The starting design was a 64-residue minibinder, modelled lying along a strand of its target, a bacterial reactive intermediate/imine deaminase.

Target sequence: MKTIFTENAPAPVGPYAQAILTTNTNLLFCSGQLGIVRGQSSLVSQDVDKQAGQIFRNIEAVIEAAGCSAENIIKVNIFLTDLNDFAAVNKIFSDFFENHKPARSTVEVSRLPMDAKIEIECIAETS

Starting binder: GLSEAEKRAKLQEAADRYIALQGDPSLTQKIVRFESPNPYPKADLIVTDKDGNVSEVILQAAKN

In silico complex, binder last:
């Protein structure tokens, strides 16, 4: 396996990688992202839509480091602290993926790091 | 765009930041397989620990 490290997304703040590329199956396993700009230590906004927008910018930077684009994403997990935000998030999601439709799970969780409203992780196929 | 020397310096900064984040002063690094796509220079980083275990990192330098 290979570890992904890009200066274009938030650096890991713990014992994890931004993503792991498998060497035998062409899969990219990405860490969950929060709505934080690279080099900053706080959320871009308290608004879920702005957090989601920044999350997709971070995801795009990580997958680009592995040679992928949004069309290579095959699975997305969305973690929300309030499912009433789903409609707003779904609009941001649709804008990012356009005509591509990855497999998706969305669930409500009790809390997220930094009291974020949303976290998103993904899996991509690299070839 | 960036000169080859500037691209290599950006990759060295990325490598140094990665090693610092690991929190293990015994780690050694070697940048290999330099790729020079504009504006995002990439390389592989070979990291070796005190026991001789080797890991491989795909590095990408910051977009300017």
């Amino acid at each position: 396996m290979k570890t992904i490290f890009t200066e274009n997304a938030p650096a890991p703040v713990g014992p994890y990688a931004q993503a792991i590329l498998t060497t035998n199956t062409n899969l990219l396993f990405c860490s969950g992202q929060l709505g934080i700009v690279r080099g900053q230590s706080s959320l871009v906004s308290q608004d879920v839509d702005k957090q989601a927008g920044q999350i997709f910018r971070n995801i795009e930077a990580v997958i680009e480091a592995a040679g992928c684009s949004a069309e290579n994403i095959i699975k997305v997990n969305i973690f929300l602290t309030d499912l009433n935000d789903f409609a707003a998030v779904n609009k941001i999601f649709s804008d990012f993926f356009e005509n591509h439709k990855p497999a998706r799970s969305t669930v409500e969780v009790s809390r997220l790091p930094m009291d974020a409203k949303i976290e998103i992780e993904c899996i991509a196929e690299t070839s | 765009g960036l000169s080859e020397a500037e691209k290599r310096a950006k990759l060295q900064e990325a490598a140094d930041r990665y090693i610092a984040l690991q929190g293990d002063p015994s780690l050694t690094q070697k940048i290999v397989r330099f790729e020079s796509p504009n504006p995002y220079p990439k390389a592989d980083l070979i990291v070796t620990d005190k026991d001789g275990n080797v890991s491989e990192v795909i590095l990408q330098a910051a977009k300017n």

The binder's third strand paired with the target's, with Glu56, Ile58 and Gln60 making backbone hydrogen bonds to target Thr3, Phe5 and Glu7. Its first helix lay alongside, where Arg17, Tyr18 and Leu21 joined the strand's Leu59 around the ring of target Phe5. The binder's tail reached target Asn8.

All structures and binding outcomes here are computational estimates, and none has been measured. Each variant was made from, and compared with, the best design so far, called the template.

Glu56Asp, Ile58Val and Gln60Met together left the binder's predicted potency about the same. Asp56 hydrogen-bonded to target Thr3, Val58 rested against that same residue, and Met60 only grazed target Phe5. The backbone pairing at all three positions disappeared, while binder Lys42 gained a salt bridge to target Glu64. The contacts do not readily explain why so much change cost so little. The edits were not kept.

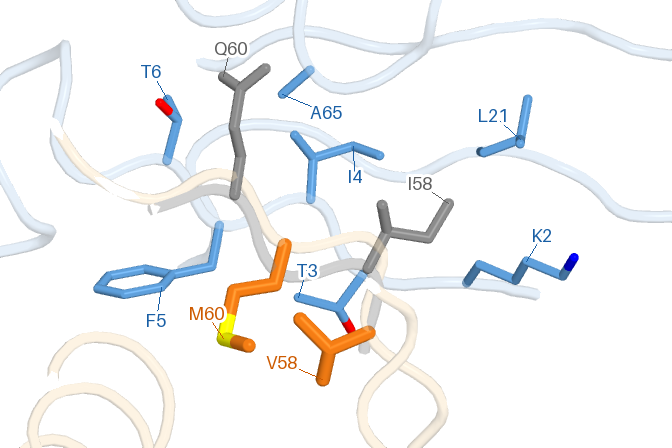
Gln60Met and Ile58Val near target Lys2 through Thr6, with old side chains in gray, new ones in orange and target residues in blue. The close-ups each come from a single predicted structure, whose polar contacts are dashed; the discussion ignores those that don't recur across predictions.

The Tyr18Gln variant was predicted to bind worse and was dropped. On the first helix, tyrosine had touched both Thr3 and Phe5 of the target, whereas glutamine reached only Phe5. A broad aromatic ring probably covered this patch better than a flexible, polar chain could.

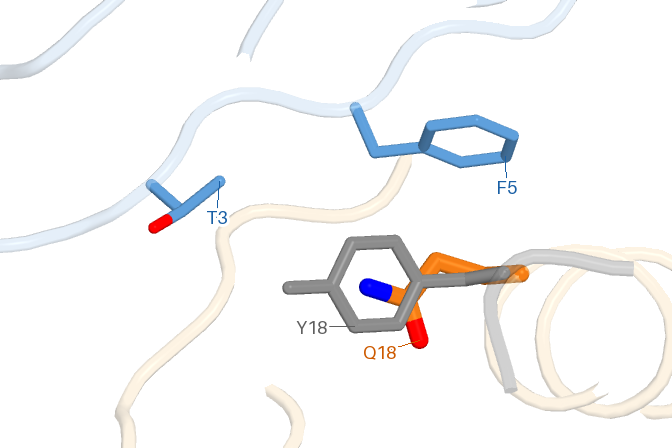
Tyr18Gln beside target Thr3 and Phe5.

Gln60Asn yielded a binder expected to grip the target more firmly, and it became the template. Asparagine kept the backbone bonds to target Phe5 and Glu7 and the packing against Thr6 and Ala65, but gave up glutamine's hydrogen bonds to Thr6 and Asn8. Lost bonds hardly explain a gain, though the shorter amide may have fitted more comfortably at the end of the strand.

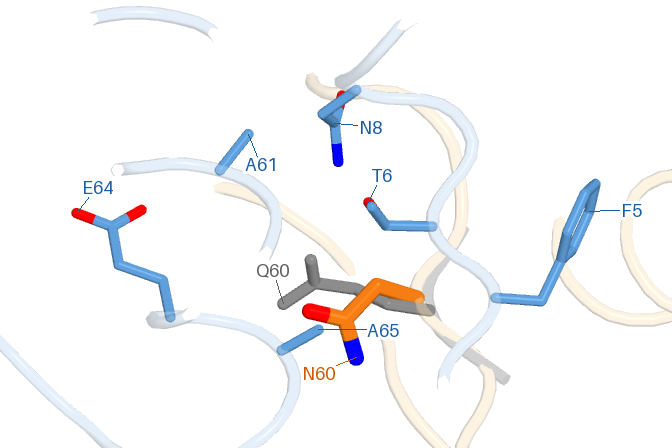
Gln60Asn among target Phe5, Thr6, Asn8 and Ala65.

With Arg17His, Glu35Asp and Ala61Gly, the binder was computed to bind more avidly, and all three were carried forward. His17 traded arginine's salt bridge with target Glu7 for a hydrogen bond and brought its ring against target Phe5. Gly61 preserved the backbone bond to target Asn8, nearby binder Lys63 gained a salt bridge to target Glu64, and loop position 35 stayed off the interface. Better cover for Phe5 or a more pliable tail could have helped, but their effects were not separated.

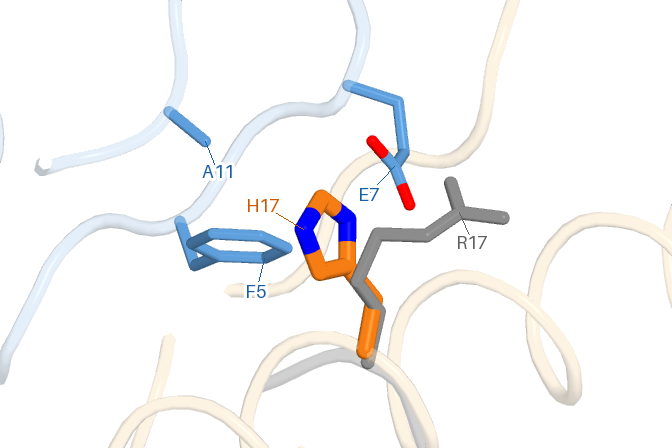
Arg17His with target Phe5, Glu7 and Ala11.

Glu56Leu rendered the binder far less potent in the prediction and was discarded. Glutamate had lain against target Lys2 while its backbone paired with target Thr3. The leucine variant could not be placed reliably, so its contacts are unknown. An acidic side chain plausibly suited the neighboring positive lysine better than a hydrocarbon did.

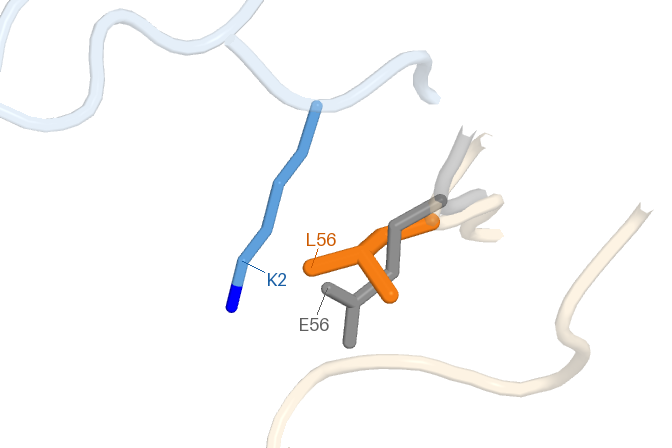
Glu56Leu near target Lys2, with the variant overlaid on the template's pose.

The variant combining Val57Met, Ile58Trp and Ala62Lys was predicted to bind far worse, and the template stood. Val57 had touched target Thr3, Ile58 had nestled against target Lys2 and Ile4, and Ala62 had sat at the fringe. No dependable arrangement emerged afterward. Bulky tryptophan may have crowded the paired strands, although either companion edit could share the blame.

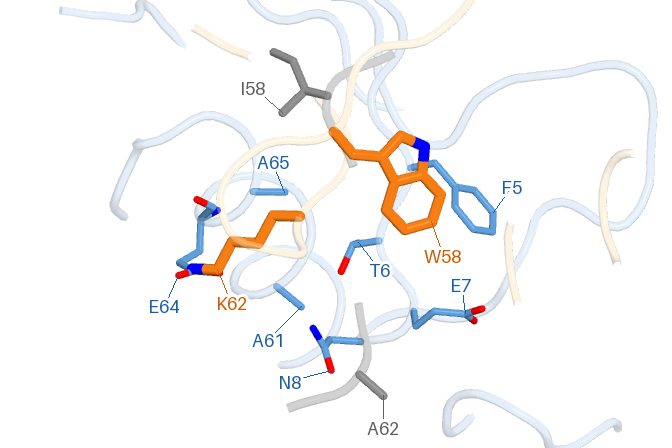
Ile58Trp and Ala62Lys superimposed on the template's pose, near target Phe5 through Asn8.

Glu13Gln, Leu59Glu and Lys63Phe yielded a far weaker modelled grip and were set aside. Glu13 had only brushed target Glu7, but Leu59 had packed against target Phe5, and Lys63 had engaged target Asn8 and Glu64. The variant's position on the target was uncertain. Putting a charge beside an aromatic ring and removing a salt bridge were both plausible costs.

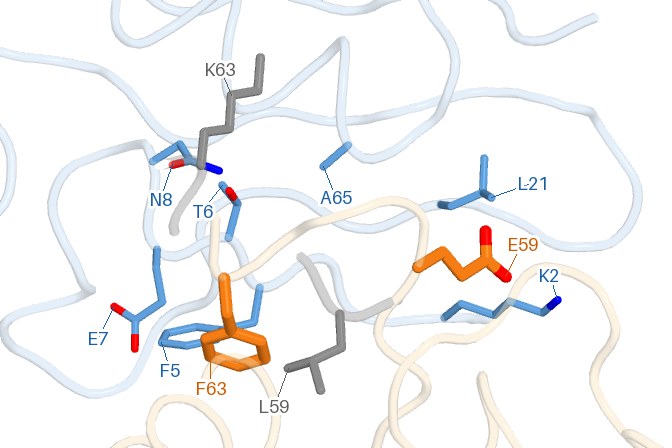
Lys63Phe and Leu59Glu laid onto the template's pose, with target Phe5, Glu7 and Asn8.

With His17Phe, Leu21Val and Ile58Lys, the binder was expected to bind far less avidly, so none was kept. His17 and Leu21 had both touched target Phe5, and the model now found no convincing way to dock the binder. Phenylalanine could not supply histidine's hydrogen bond to target Glu7, valine had less reach than leucine, and Lys58 would have brought a positive charge near target Lys2. Any of these might have mattered.

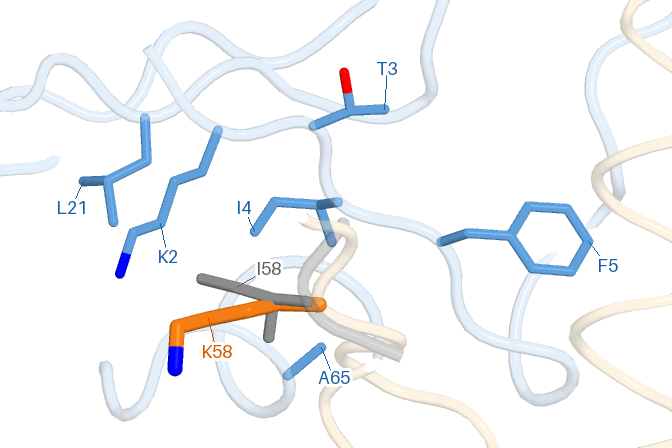
Ile58Lys overlaid on the template's pose beside target Lys2, Thr3, Ile4 and Phe5.

Glu13Asp, Tyr18Phe and Ala62Ser rendered the binder neither more nor less potent, as far as the prediction could tell, and were not adopted. Phe18 retained the packing against target Thr3 and Phe5, suggesting that tyrosine's ring mattered more than its hydroxyl. Position 13 still only skimmed target Glu7, and a new hydrogen bond from Ser62 to target Arg38 came with no net benefit.

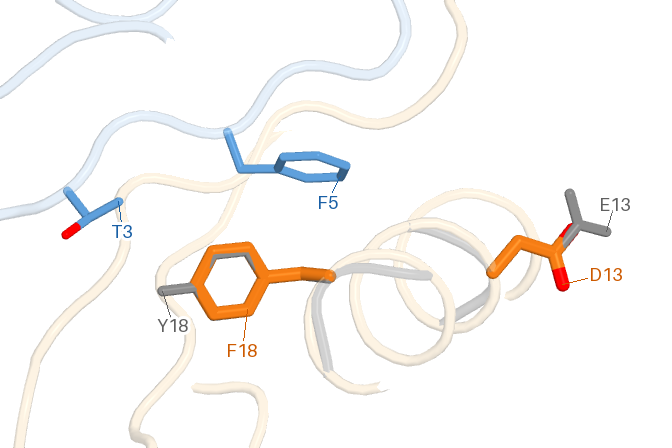
Tyr18Phe and Glu13Asp, shown with target Thr3 and Phe5.

The Ala14Tyr, Asn60Thr and Lys63Glu variant bound far worse in the model and was rejected. Tyr14 still touched target Glu7, and Thr60 kept the strand pairing while hydrogen-bonding to target Thr6. Glu63, however, lost lysine's hold on target Asn8 and Glu64, perhaps because the two glutamates repelled each other. Binder His17 also stopped packing against Glu7, and a backbone bond to Asn8 shifted from binder Gly61 to Ala62.

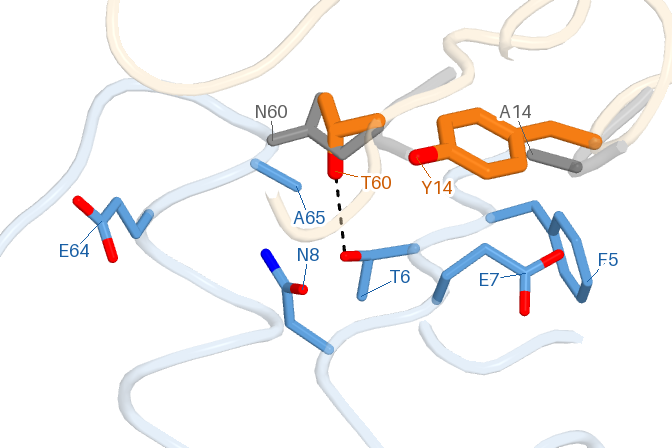
Asn60Thr and Ala14Tyr near target Phe5, Thr6, Glu7 and Ala65.

Lys30Glu, Arg33Gly and Phe34Tyr yielded a binder predicted to grip more firmly, which became the new template. These positions, in the binder's first strand and the loop after it, made no lasting contact with the target before or after. The contacts therefore leave the gain unexplained, though an indirect effect on shape or overall charge is possible.

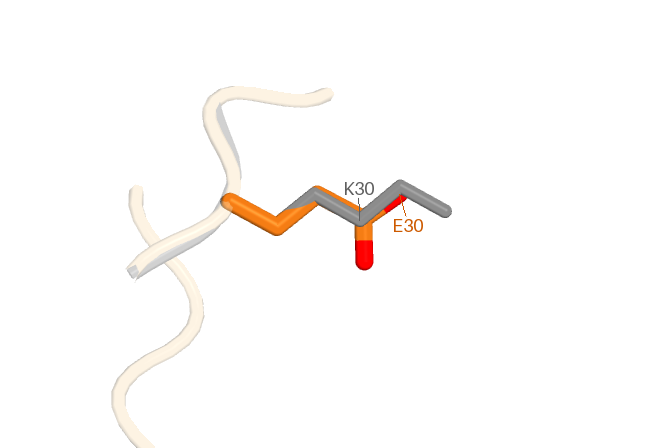
Lys30Glu, with no target residue close enough to be drawn.

With Tyr18Phe, Val57Ile and Ala62Leu, the binder was expected to bind much as before, and the template stayed. Phe18 and Ile57 were conservative replacements that preserved contact with target Phe5 and Thr3, respectively. Leu62 leaned on target Glu7 and Arg38, which alanine had scarcely reached, but binder Asn64 lost its hydrogen bond to Arg38. Gain and loss may have cancelled.

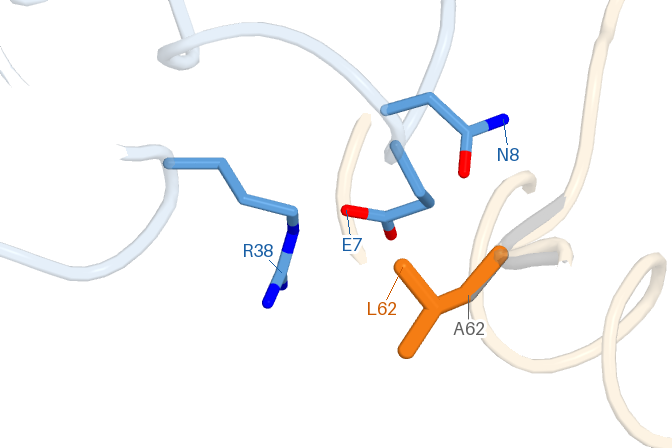
Ala62Leu beside target Glu7, Asn8 and Arg38.

Pro37Asp, Asn60Gln and Gly61Ala lowered the binder's computed potency and were not retained. Gln60 recovered its hydrogen bonds to target Thr6 and Asn8, Ala61 kept the backbone bond to Asn8, and loop position 37 remained out of steady contact. This agreed with the earlier preference for asparagine at 60, although the other edits may have contributed.

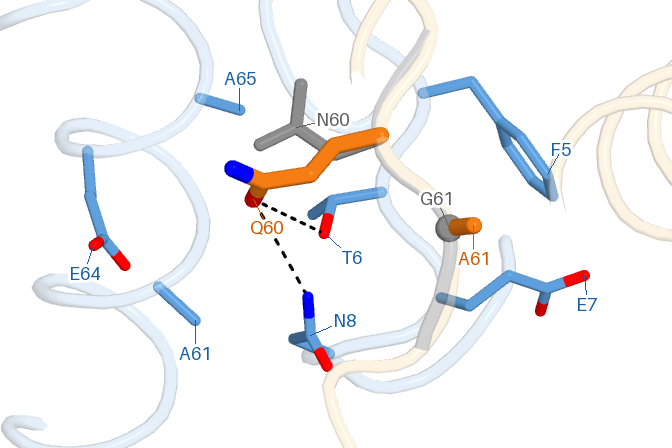
Asn60Gln and Gly61Ala among target Thr6, Glu7, Asn8 and Ala65.

The variant carrying Tyr18Gly, Glu56Arg and Ala62Leu was predicted to bind far worse and was abandoned. It gave no trustworthy complex to inspect. Glycine removed a ring that had covered target Phe5 and may have loosened the helix, while arginine would have placed a like charge beside target Lys2. Leu62 had been tolerated in other company, making it the least likely culprit.

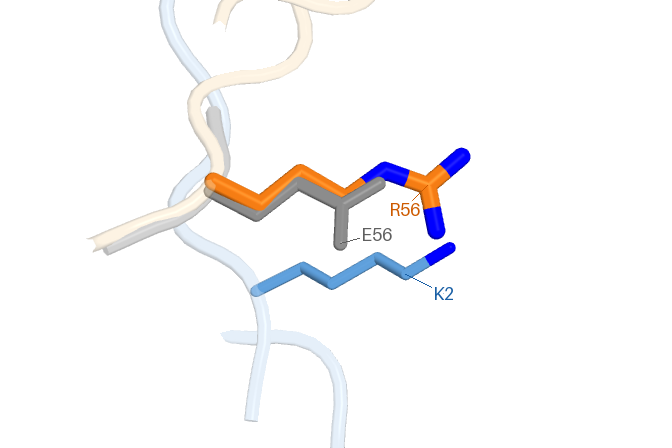
Glu56Arg near target Lys2, superimposed on the template's pose.

Leu21Phe, Tyr40Trp and Glu56Met yielded a binder expected to grip far less firmly, leaving the template unchanged. Leu21 had touched target Phe5, Glu56 had met target Lys2 and Thr3, and loop residue Tyr40 had no stable contact in this template. The new contacts could not be modelled with confidence. Losing the acid at 56 echoed Glu56Leu, but the two larger rings could also have interfered.

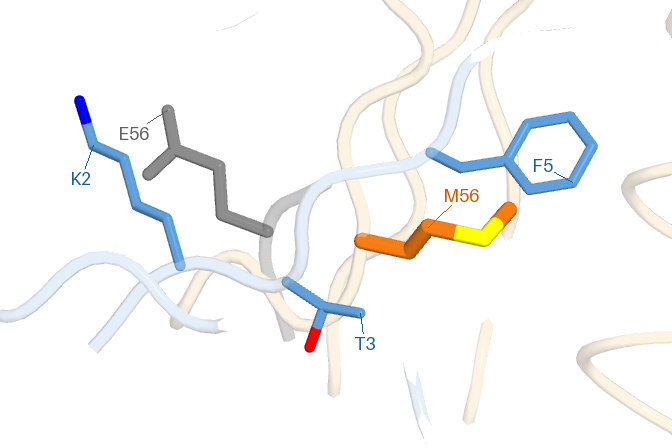
Glu56Met with target Lys2, Thr3 and Phe5.

With His17Asn, the binder was computed to bind less avidly, so histidine stayed. Asparagine still touched target Phe5 and hydrogen-bonded to target Glu7, but no longer packed against that glutamate. Binder Asn64 also lost its bond to target Arg38. Histidine's ring probably offered useful surface that the smaller amide lacked.

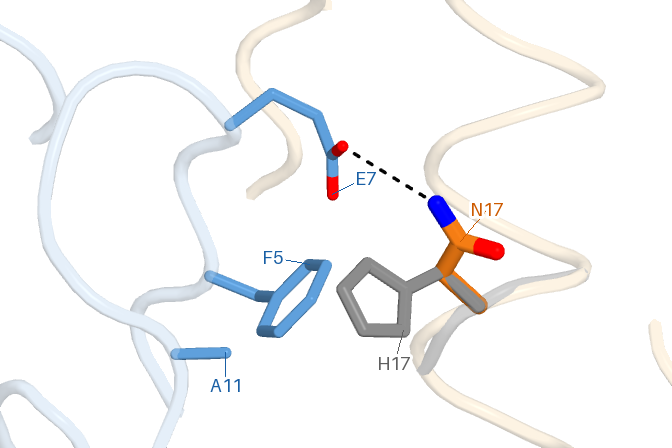
His17Asn beside target Phe5, Glu7 and Ala11.

Glu56Asn, Ile58Asp and Asn60Tyr rendered the binder far less potent in the prediction and were not kept. The strand pairing survived, Asp58 formed a salt bridge with target Lys2, and Tyr60 added packing and a hydrogen bond to target Glu64. Those contacts do not account for the drop. Possible costs included losing the charge at 56, setting a carboxylate against nonpolar target Ile4, and adding bulk at 60.

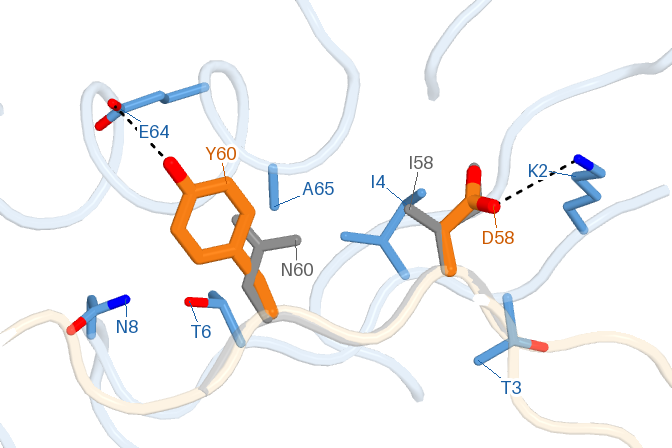
Asn60Tyr and Ile58Asp near target Lys2, Ile4, Thr6 and Glu64.

The best design overall carried Arg17His, Lys30Glu, Arg33Gly, Phe34Tyr, Glu35Asp, Gln60Asn and Ala61Gly. It was predicted to bind far better than the starting design, with a confidently modelled interface.

Final binder: GLSEAEKRAKLQEAADHYIALQGDPSLTQEIVGYDSPNPYPKADLIVTDKDGNVSEVILNGAKN

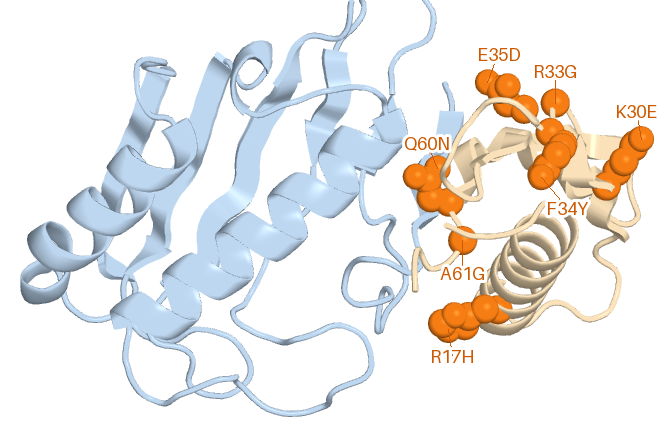
The whole final complex, with the target in pale blue, the binder in pale orange and side chains that differ from the start as orange spheres.

For this target, the predictions favored a binder strand whose positions 56, 58 and 60 paired with the backbone of target Thr3, Phe5 and Glu7. The preferred side chains were an acid at 56 beside target Lys2, modest hydrophobic residues from 57 to 59, and asparagine over glutamine at 60. On the helix, they favored histidine at 17, an aromatic ring at 18 and leucine at 21, all gathered around target Phe5. In the tail, the best design used Gly61 and Lys63 to hold target Asn8, with the lysine also pairing with target Glu64.

The clearest things to avoid, each tested alone, were leucine at binder position 56 and an amide in place of the ring at 17 or 18. Combined edits also warned, less directly, against charge or great bulk at 58, an acid at 59 and losing the lysine at 63. Extra hydrogen bonds and salt bridges did not reliably improve predicted binding, and the favored design was one that kept the strands paired and target Phe5 well covered.